Q: The target is an ArsR family transcriptional regulator from Nitrososphaerota.

Target sequence: MIIKSERLKRAILAAMADTELQKILDAVMHQSKSVNQIIRETDVSHTTAYRKMRWLVEEKLLIVDKIEITEDGKKSSLFRTVLKSFNVRYEYNNVVIEAEQNINALRKITEKFFSLDVR

Starting binder: QSIIEEMKKDPNKLLEIEMDGYEFYIKLDDDGTLIAAQVDKDGNIRAAEHTLTPEQEKETKEDIELLRELFGN

Here is the predicted structure of the unmutated complex.
């Protein structure tokens, strides 16, 4: 599908230009994972990972898919991408981005409206 | 009159989504009232109405815009 939001297009382009953002997105493209799992798999520093993942959530490229309870009883958010793939075309005065949806992440967004929990 | 028929009276503010056999109806009014309805595969309706804070309204507008971008409505 063609991306129409200018904000979302700018976020996609920024993520494609950033190696650490790409590693984070690739880590959770097909399976939801915690921040700690993402850090281990990408070898991105804790500080960088938290900052960049917060930005990805704010820009709607990443979403909390589910919450697990760890062995010590603490809550751990598991993250997943909203989109699976991007195809970018530059046409005179225009950037056209075609993306493939992650249906499970989209369902999570739509179901939010019934609970309206503050995140 | 069903909640979905009421929501359809203002189609310019209504987002309709079909996904995995579910139908979603989402409307955010100018006064910050959010109405959502889901129809499952058997026709069962699940609905909610929320009065949003300004912070919730901002985040909700962003989520609605993302869904419009992805579904083309």
């Amino acid at each position: 599908m063609i991306i129409k939001s200018e904000r979302l297009k700018r976020a996609i382009l920024a993520a494609m230009a950033d190696t650490e953002l790409q590693k984070i997105l690739d880590a959770v493209m097909h399976q939801s994972k915690s921040v700690n799992q993402i850090i281990r798999e990408t070898d991105v520093s804790h500080t960088t990972a938290y900052r960049k993942m917060r930005w990805l959530v704010e820009e709607k490229l990443l979403i909390v898919d589910k919450i697990e309870i760890t062995e010590d009883g603490k809550k751990s958010s598991l993250f997943r991408t909203v989109l699976k793939s991007f195809n970018v075309r530059y046409e005179y005065n225009n950037v056209v981005i075609e993306a493939e949806q992650n249906i499970n992440a989209l369902r999570k967004i739509t179901e939010k409206f019934f609970s309206l929990d503050v995140r | 009159q069903s909640i979905i028929e009421e929501m359809k009276k203002d189609p310019n503010k209504l987002l309709e989504i079909e996904m995995d056999g579910y139908e979603f109806y989402i409307k955010l009014d100018d006064d910050g009232t959010l109405i959502a309805a889901q129809v499952d595969k058997d026709g069962n309706i699940r609905a909610a109405e929320h009065t949003l804070t300004p912070e919730q309204e901002k985040e909700t507008k962003e989520d609605i815009e993302l869904l419009r971008e992805l579904f083309g409505n």

All structures and binding outcomes here are predictions, not measurements.

Would M19D+L66F likely compromise the binder's hold on the target?

A: Yes, the predicted hold weakens. On the binder's first strand, Met19 lies against target Ile103, Leu106 and Arg107, while the shorter, charged Asp19 reaches only Leu106. On the second helix, Phe66 keeps leucine's contact with target Lys60 and adds Val82 and Ile109, but binder Asp63 and Leu67 lose target Phe113. The lost packing may outweigh the gains.

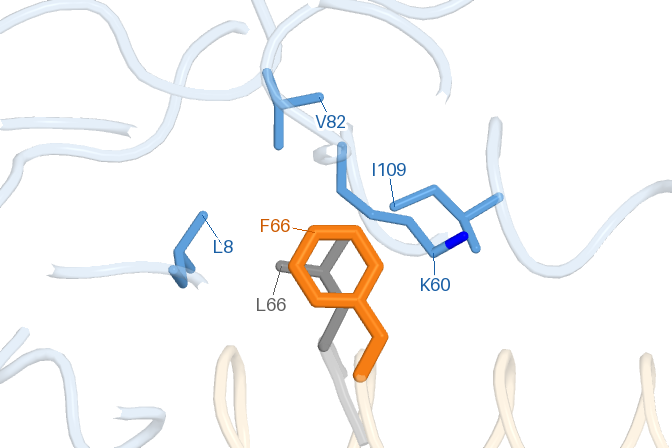
L66F beside target Lys60, Val82 and Ile109, with the old side chain gray, the new one orange and target residues blue. Dashes in these pictures mark polar contacts in a single prediction; some don't hold up in repeat predictions, and the text doesn't count them.

Q: Is the L66Y+E69L+F71L variant predicted to bind more strongly than the incumbent, still the starting design?

A: No, it appears to bind far more weakly. In the incumbent's second helix, Leu66 meets target Lys60, Glu69 hydrogen-bonds to the backbone of target Ser5, and Phe71 rests on target Leu106. A leucine side chain cannot make that hydrogen bond, but the variant has no reliable placement, so the cause is uncertain.

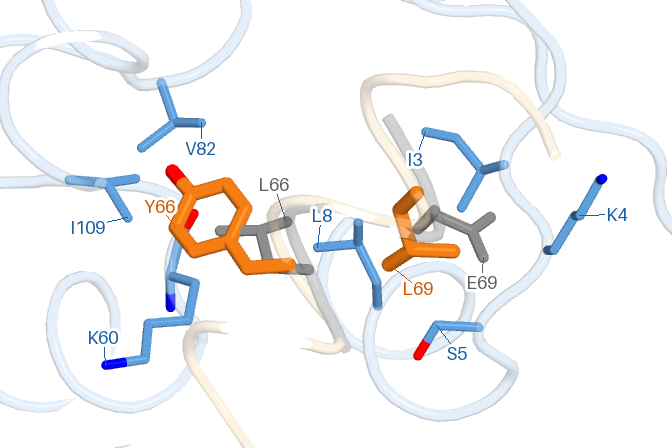
L66Y and E69L overlaid on the incumbent's pose, near target Ser5, Leu8 and Lys60.

Q: Would M19W+Q56L+L70V hurt how the binder sticks?

A: Yes, it is predicted to hurt badly. Tryptophan may be too bulky where binder Met19 meets target Ile103, Leu106 and Arg107. Valine shortens binder Leu70, which touches target Met1 and Leu106, and suits a helix less well. Binder Gln56 only grazes the target. With no dependable pose for the variant, these explanations remain guesses.

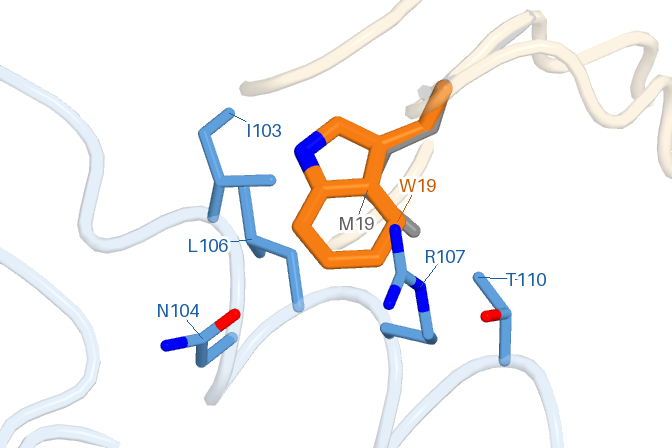
M19W overlaid on the incumbent's pose, near target Ile103, Leu106 and Arg107.

Q: Is E59D+E65P+L66F predicted to improve on the incumbent?

A: No, it is a large predicted step backward, and its new contacts cannot be assigned. Binder Glu59 forms salt bridges with target Lys112 and Arg119, which a shorter aspartate might struggle to reach. Binder Glu65 has no lasting partner, but proline there could disrupt the second helix just where Leu66 meets target Lys60.

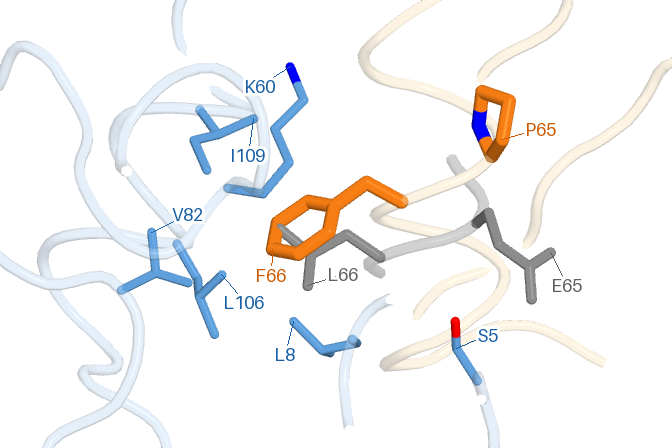
L66F and E65P with target Lys60, Val82 and Ile109.

Q: Rate F24L+E62R+D63L as positive, negative or null for affinity.

A: Strongly negative in the prediction, with no trustworthy pose. Binder Asp63 pairs with target Lys60 and Lys112, so removing its charge while adding Arg62 next door plausibly suits this positive patch poorly. On the binder's second strand, Leu24 also gives up the ring that lies against target Thr110 and Phe114.

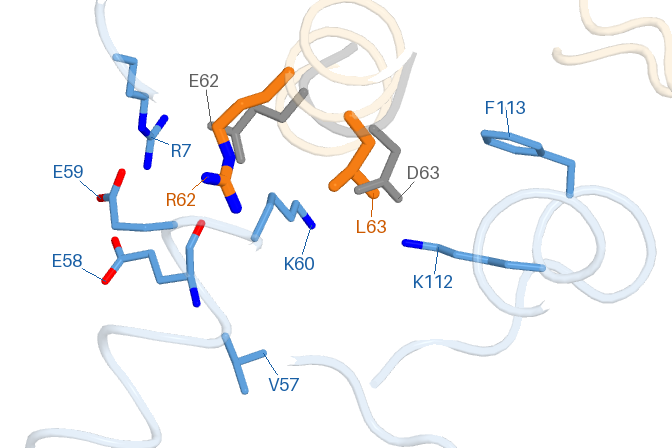
D63L and E62R overlaid on the incumbent's pose, near target Lys60, Lys112 and Phe113.

Q: Would M19L+I26V+E65D likely loosen the binder's hold?

A: Unlikely; the modelled hold tightens, and this variant becomes the incumbent. Binder Leu19 keeps target Leu106 and Arg107, while Asp20 takes over the contact with target Ile103. Binder Val26 still touches target Phe113, now joined by binder Phe24, and Asp65 remains without a steady partner. Binder Leu66 gains target Ile63, though binder Leu70 loses target Leu106. Compact hydrophobic side chains may let the sheet settle better, but no substitution can be credited alone.

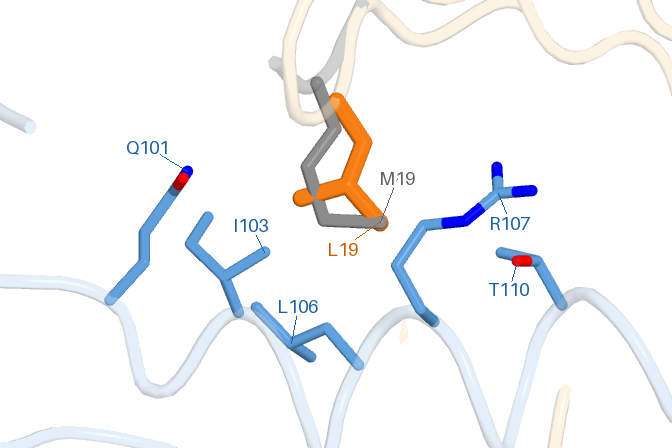
M19L near target Ile103, Leu106 and Arg107, with the earlier binder overlaid on the variant's pose.

Q: Is E16Q+F24Y predicted to bind more strongly?

A: Yes, it appears to, and both substitutions join the incumbent. Binder Tyr24 keeps an aromatic ring against target Thr110 and Phe114, though it lacks phenylalanine's contact with Phe113. Gln16 removes a negative charge from the binder's first strand, at a position that engages the target neither before nor after. The contacts do not explain the gain.

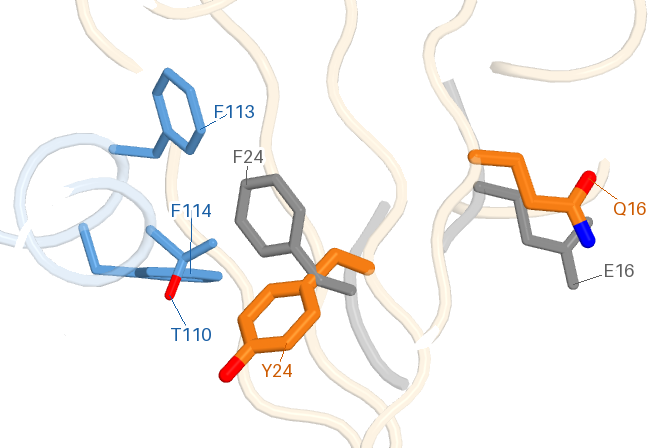
F24Y and E16Q with target Thr110, Phe113 and Phe114.

Q: Would Y24K+Q38H hurt how the binder sticks?

A: Yes, it is predicted to hurt a great deal. Binder Lys24 hydrogen-bonds to target Thr110 but gives up tyrosine's packing against Thr110 and Phe114. On the third strand, His38 touches target Phe114 as glutamine does. Losing the ring at position 24 is therefore the likelier cause, since a flexible, charged chain covers an aromatic surface poorly.

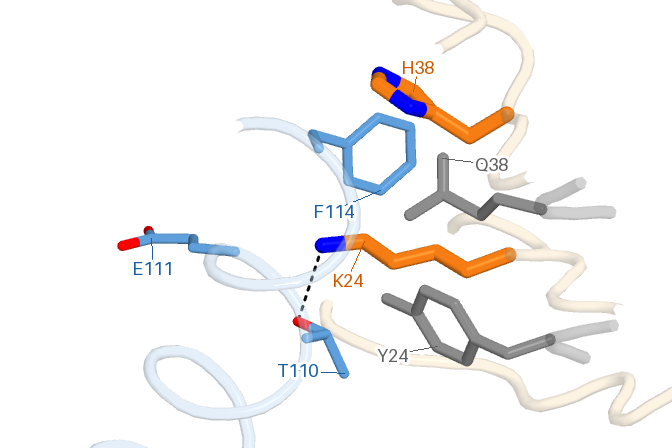
Y24K and Q38H with target Thr110, Glu111 and Phe114.

Q: Is A36L+A47V+T60W expected to be an improvement on the incumbent?

A: No, it is a predicted step backward despite some new contacts. Binder Leu36 touches target Phe113 and Phe114 as alanine does, Trp60 adds target Lys112 to threonine's contact with Phe113, and binder Val47 stays peripheral. Binder Gln38 gains a hydrogen bond to target Glu111, but binder Leu52 loses target Leu116. Extra bulk may crowd the space that receives the target's rings.

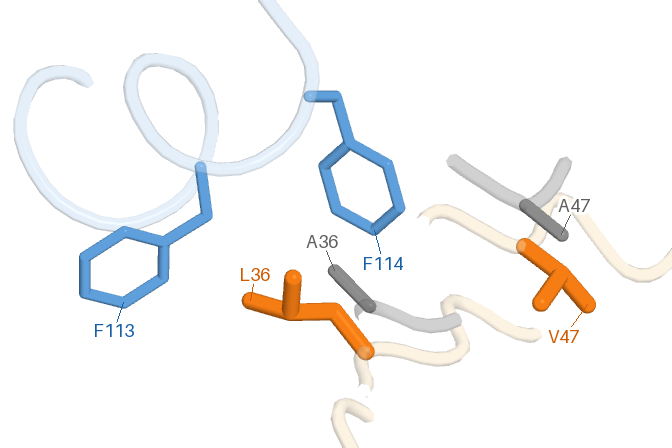
A36L and A47V with target Phe113 and Phe114.

Q: How does L19A+L34F+A47N rate for affinity: positive, negative or null?

A: Negative, by a wide predicted margin. Binder Leu19 rests on target Leu106, and alanine no longer reaches it. Binder Phe34 keeps leucine's contact with target Phe113, and position 47 still only brushes target Phe114. Binder Ile64 also loses target Phe113, and binder Glu69 its hydrogen bond to target Ser5. The gap at position 19 is a plausible contributor.

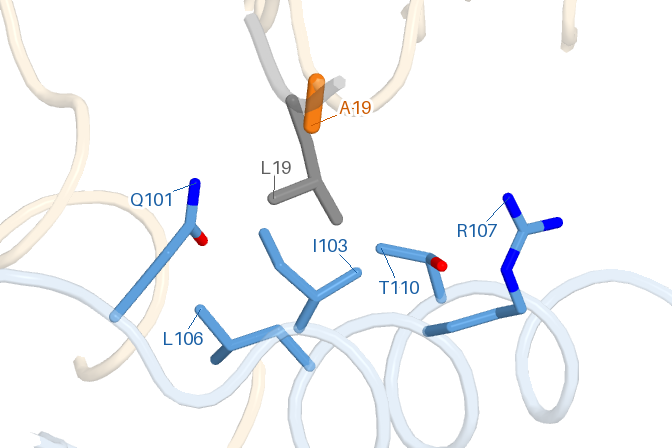
L19A with target Ile103, Leu106 and Arg107.

Q: Would L52V+T60V likely compromise the hold?

A: Unlikely; the predicted hold stays about the same, and the incumbent is kept. In a binder loop, Val52 retains little of leucine's contact with target Leu116. On the second helix, Val60 meets target Phe113 just as the similarly shaped threonine does. Both changes seem tolerated, although opposing effects could cancel.

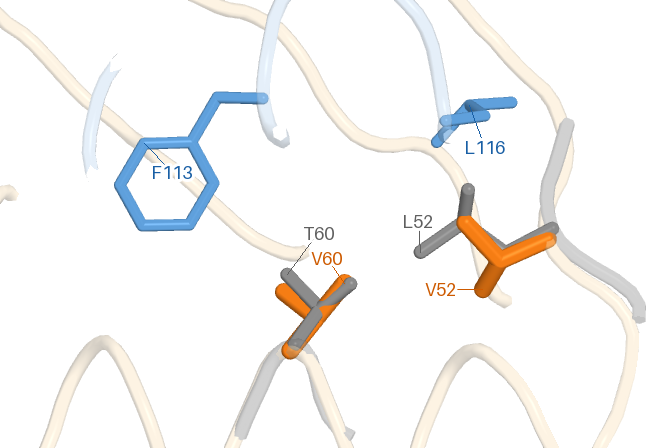
T60V and L52V with target Phe113 and Leu116.

Q: Is the D20Y+E69K variant predicted to bind more strongly?

A: No, it appears to bind much more weakly, and the binder shifts on the target. Its loop residue Asp20 touches target Ile103 and forms a salt bridge with Arg107, whereas Tyr20 merely leans on that arginine. Binder Lys69 loses glutamate's hydrogen bond to target Ser5 and brings a positive charge close to target Arg7. Both changes probably worsen the charge match.

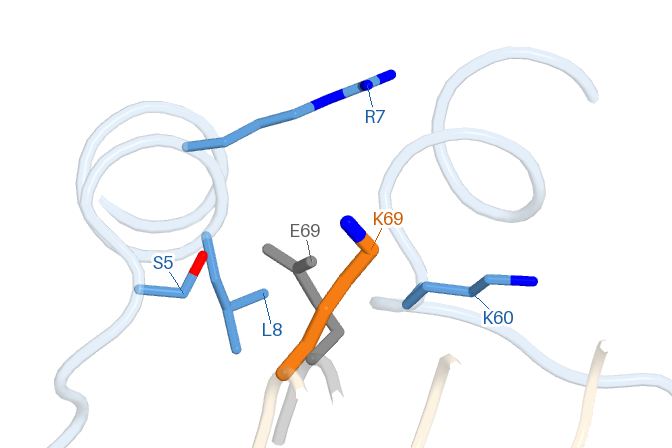
E69K with target Ser5, Arg7, Leu8 and Lys60.

Q: Would Y24N+E69K hurt the binder's grip?

A: Yes, severely, according to the prediction. Binder Asn24 hardly reaches target Thr110 and loses tyrosine's contact with Phe114. Binder Lys69 again keeps target Lys60 but lacks the bond to Ser5, and binder Leu66 loses target Ile63. This fits a preference for a ring at 24 and glutamate at 69, without separating their effects.

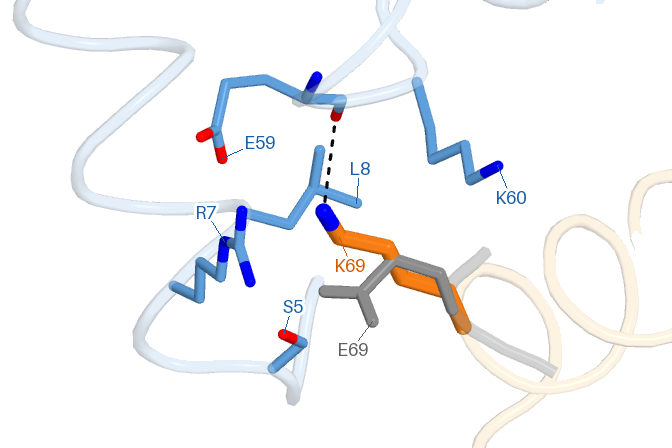
E69K with target Ser5, Arg7, Glu59 and Lys60.

Q: Is L19R+A47S predicted to do better than the incumbent?

A: No, it is predicted to do far worse. Binder Arg19 still touches target Leu106, and Ser47 is as marginal as alanine. Elsewhere, however, binder Asp20, Tyr24 and Leu52 lose target Ile103, Phe114 and Leu116 respectively, despite new packing around target Leu106 and Ile109. A long, charged side chain on this hydrophobic spot may unsettle the sheet's fit.

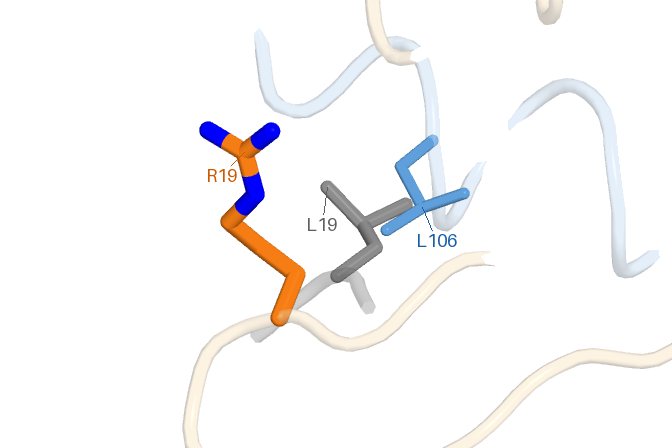
L19R beside target Leu106, with the earlier binder overlaid on the variant's pose.

Q: Rate L19V+L66I+L70T as positive, negative or null for affinity.

A: The expected effect is strongly negative. Binder Val19 keeps target Leu106, while Ile66 holds target Ile63 and Val82 but loses Lys60. Binder Leu70 now lies on target Val82 and Leu83 in the incumbent, and Thr70 trades Val82 for Leu8. Isoleucine and threonine branch close to the backbone, which may suit this end of the helix less well than leucine.

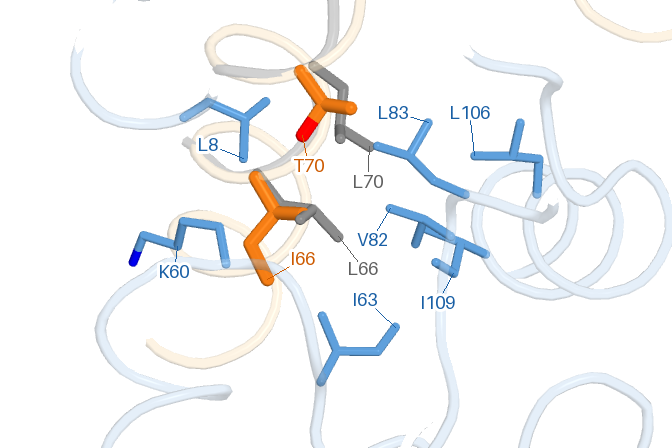
L70T and L66I with target Leu8, Lys60, Ile63, Val82 and Leu83.

Q: Would H50E+F71L likely compromise the hold on the target?

A: Yes, the predicted hold weakens greatly, and no clear bound arrangement emerges. On the binder's fourth strand, His50 hydrogen-bonds to the backbone of target Phe113 and lies against Leu116. Glutamate lacks the ring and normally cannot donate a hydrogen bond. Binder Phe71 touches target Met1 in the incumbent, so shrinking it may also matter.

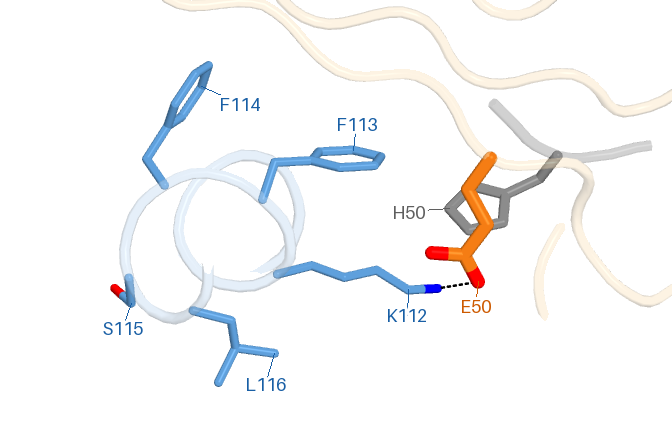
H50E with target Phe113, Phe114 and Leu116.

Q: Is R46H+H50I predicted to bind more strongly?

A: No, it appears far weaker, with a shifted pose. Binder Arg46, also on the fourth strand, forms a salt bridge with target Glu111 and covers Phe114; histidine loses the bridge and only skims the ring. Binder Ile50 touches target Lys112 and Phe113 but lacks the backbone hydrogen bond. These polar links may help align the sheet, since binder Tyr24 and Val26 also slip off the target's phenylalanines.

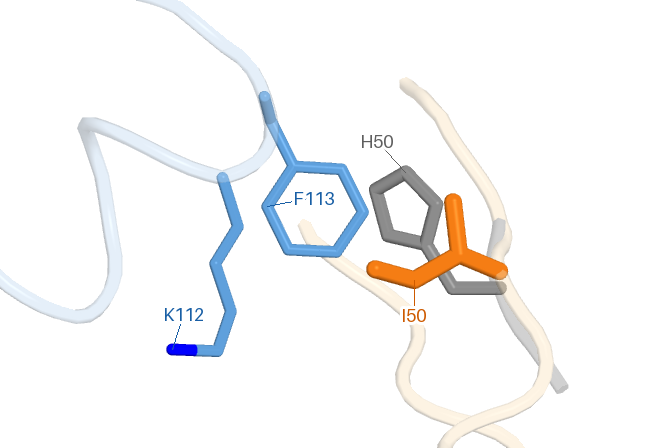
H50I near target Lys112 and Phe113, with the earlier binder overlaid on the variant's pose.

Q: Would L19Q+A37M+L66W hurt how the binder sticks?

A: Yes, the predicted harm is large. Binder Gln19 still meets target Leu106, though with a polar group, and Met37 stays at the fringe like alanine. Binder Trp66 exchanges target Ile63 for Ile109, while binder Leu70 and Leu52 lose target Leu83 and Leu116 respectively. Polarity at 19 and bulk at 66 are both plausible causes.

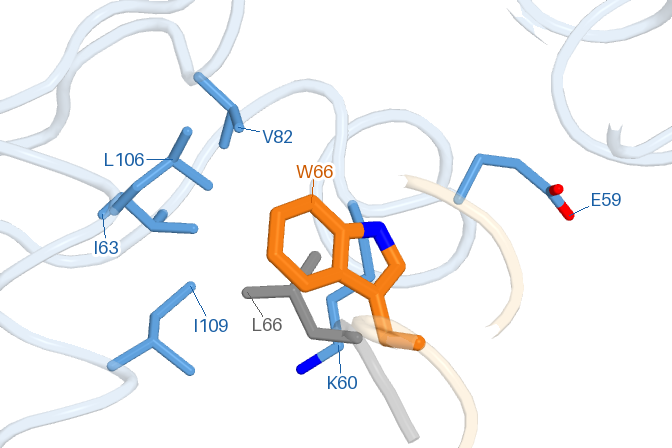
L66W with target Lys60, Ile63, Val82 and Ile109.

Q: Which design comes out best overall?

A: The incumbent carrying E16Q+M19L+F24Y+I26V+E65D, which is predicted to bind far better than the start and has a confidently modelled interface.

Final sequence: QSIIEEMKKDPNKLLQIELDGYEYYVKLDDDGTLIAAQVDKDGNIRAAEHTLTPEQEKETKEDIDLLRELFGN

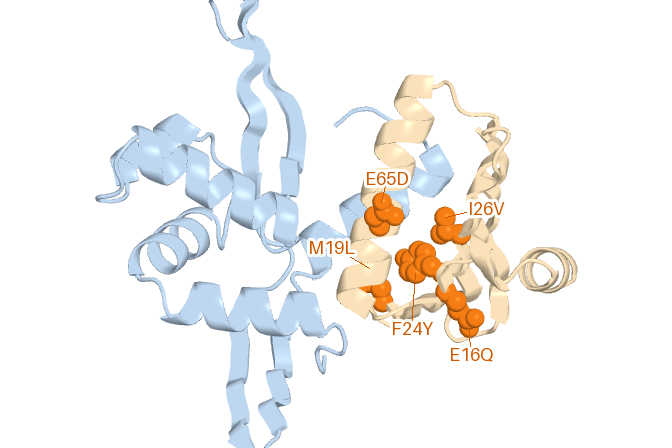
The whole final complex, with the target pale blue, the binder pale orange and side chains that differ from the start as orange spheres.

Q: What does this target want from a binder?

A: The predictions favor a close hydrophobic fit around target Phe113 and Phe114. The binder supplies it with an aromatic Tyr24, small Ala36 and Ala48, and Val26, Leu34, Thr60, Ile64 and Leu67. Leucine is favored at binder position 19, against target Leu106, and at 66 and 70, against the patch of target Ile63, Val82 and Leu83.

Around that core, they favor matched polar partners: binder Asp20 with target Arg107, binder Arg46 with target Glu111, and binder Asp63 with target Lys112. Binder His50 and Glu69 add hydrogen bonds to the target's Phe113 backbone and Ser5.

They disfavor losing the ring at binder position 24, tiny or polar residues at 19, large rings at 66, lysine at 69, added bulk at 36 and 60 together, proline in the second helix, and replacing His50. Because every variant combines substitutions, each preference is an inference.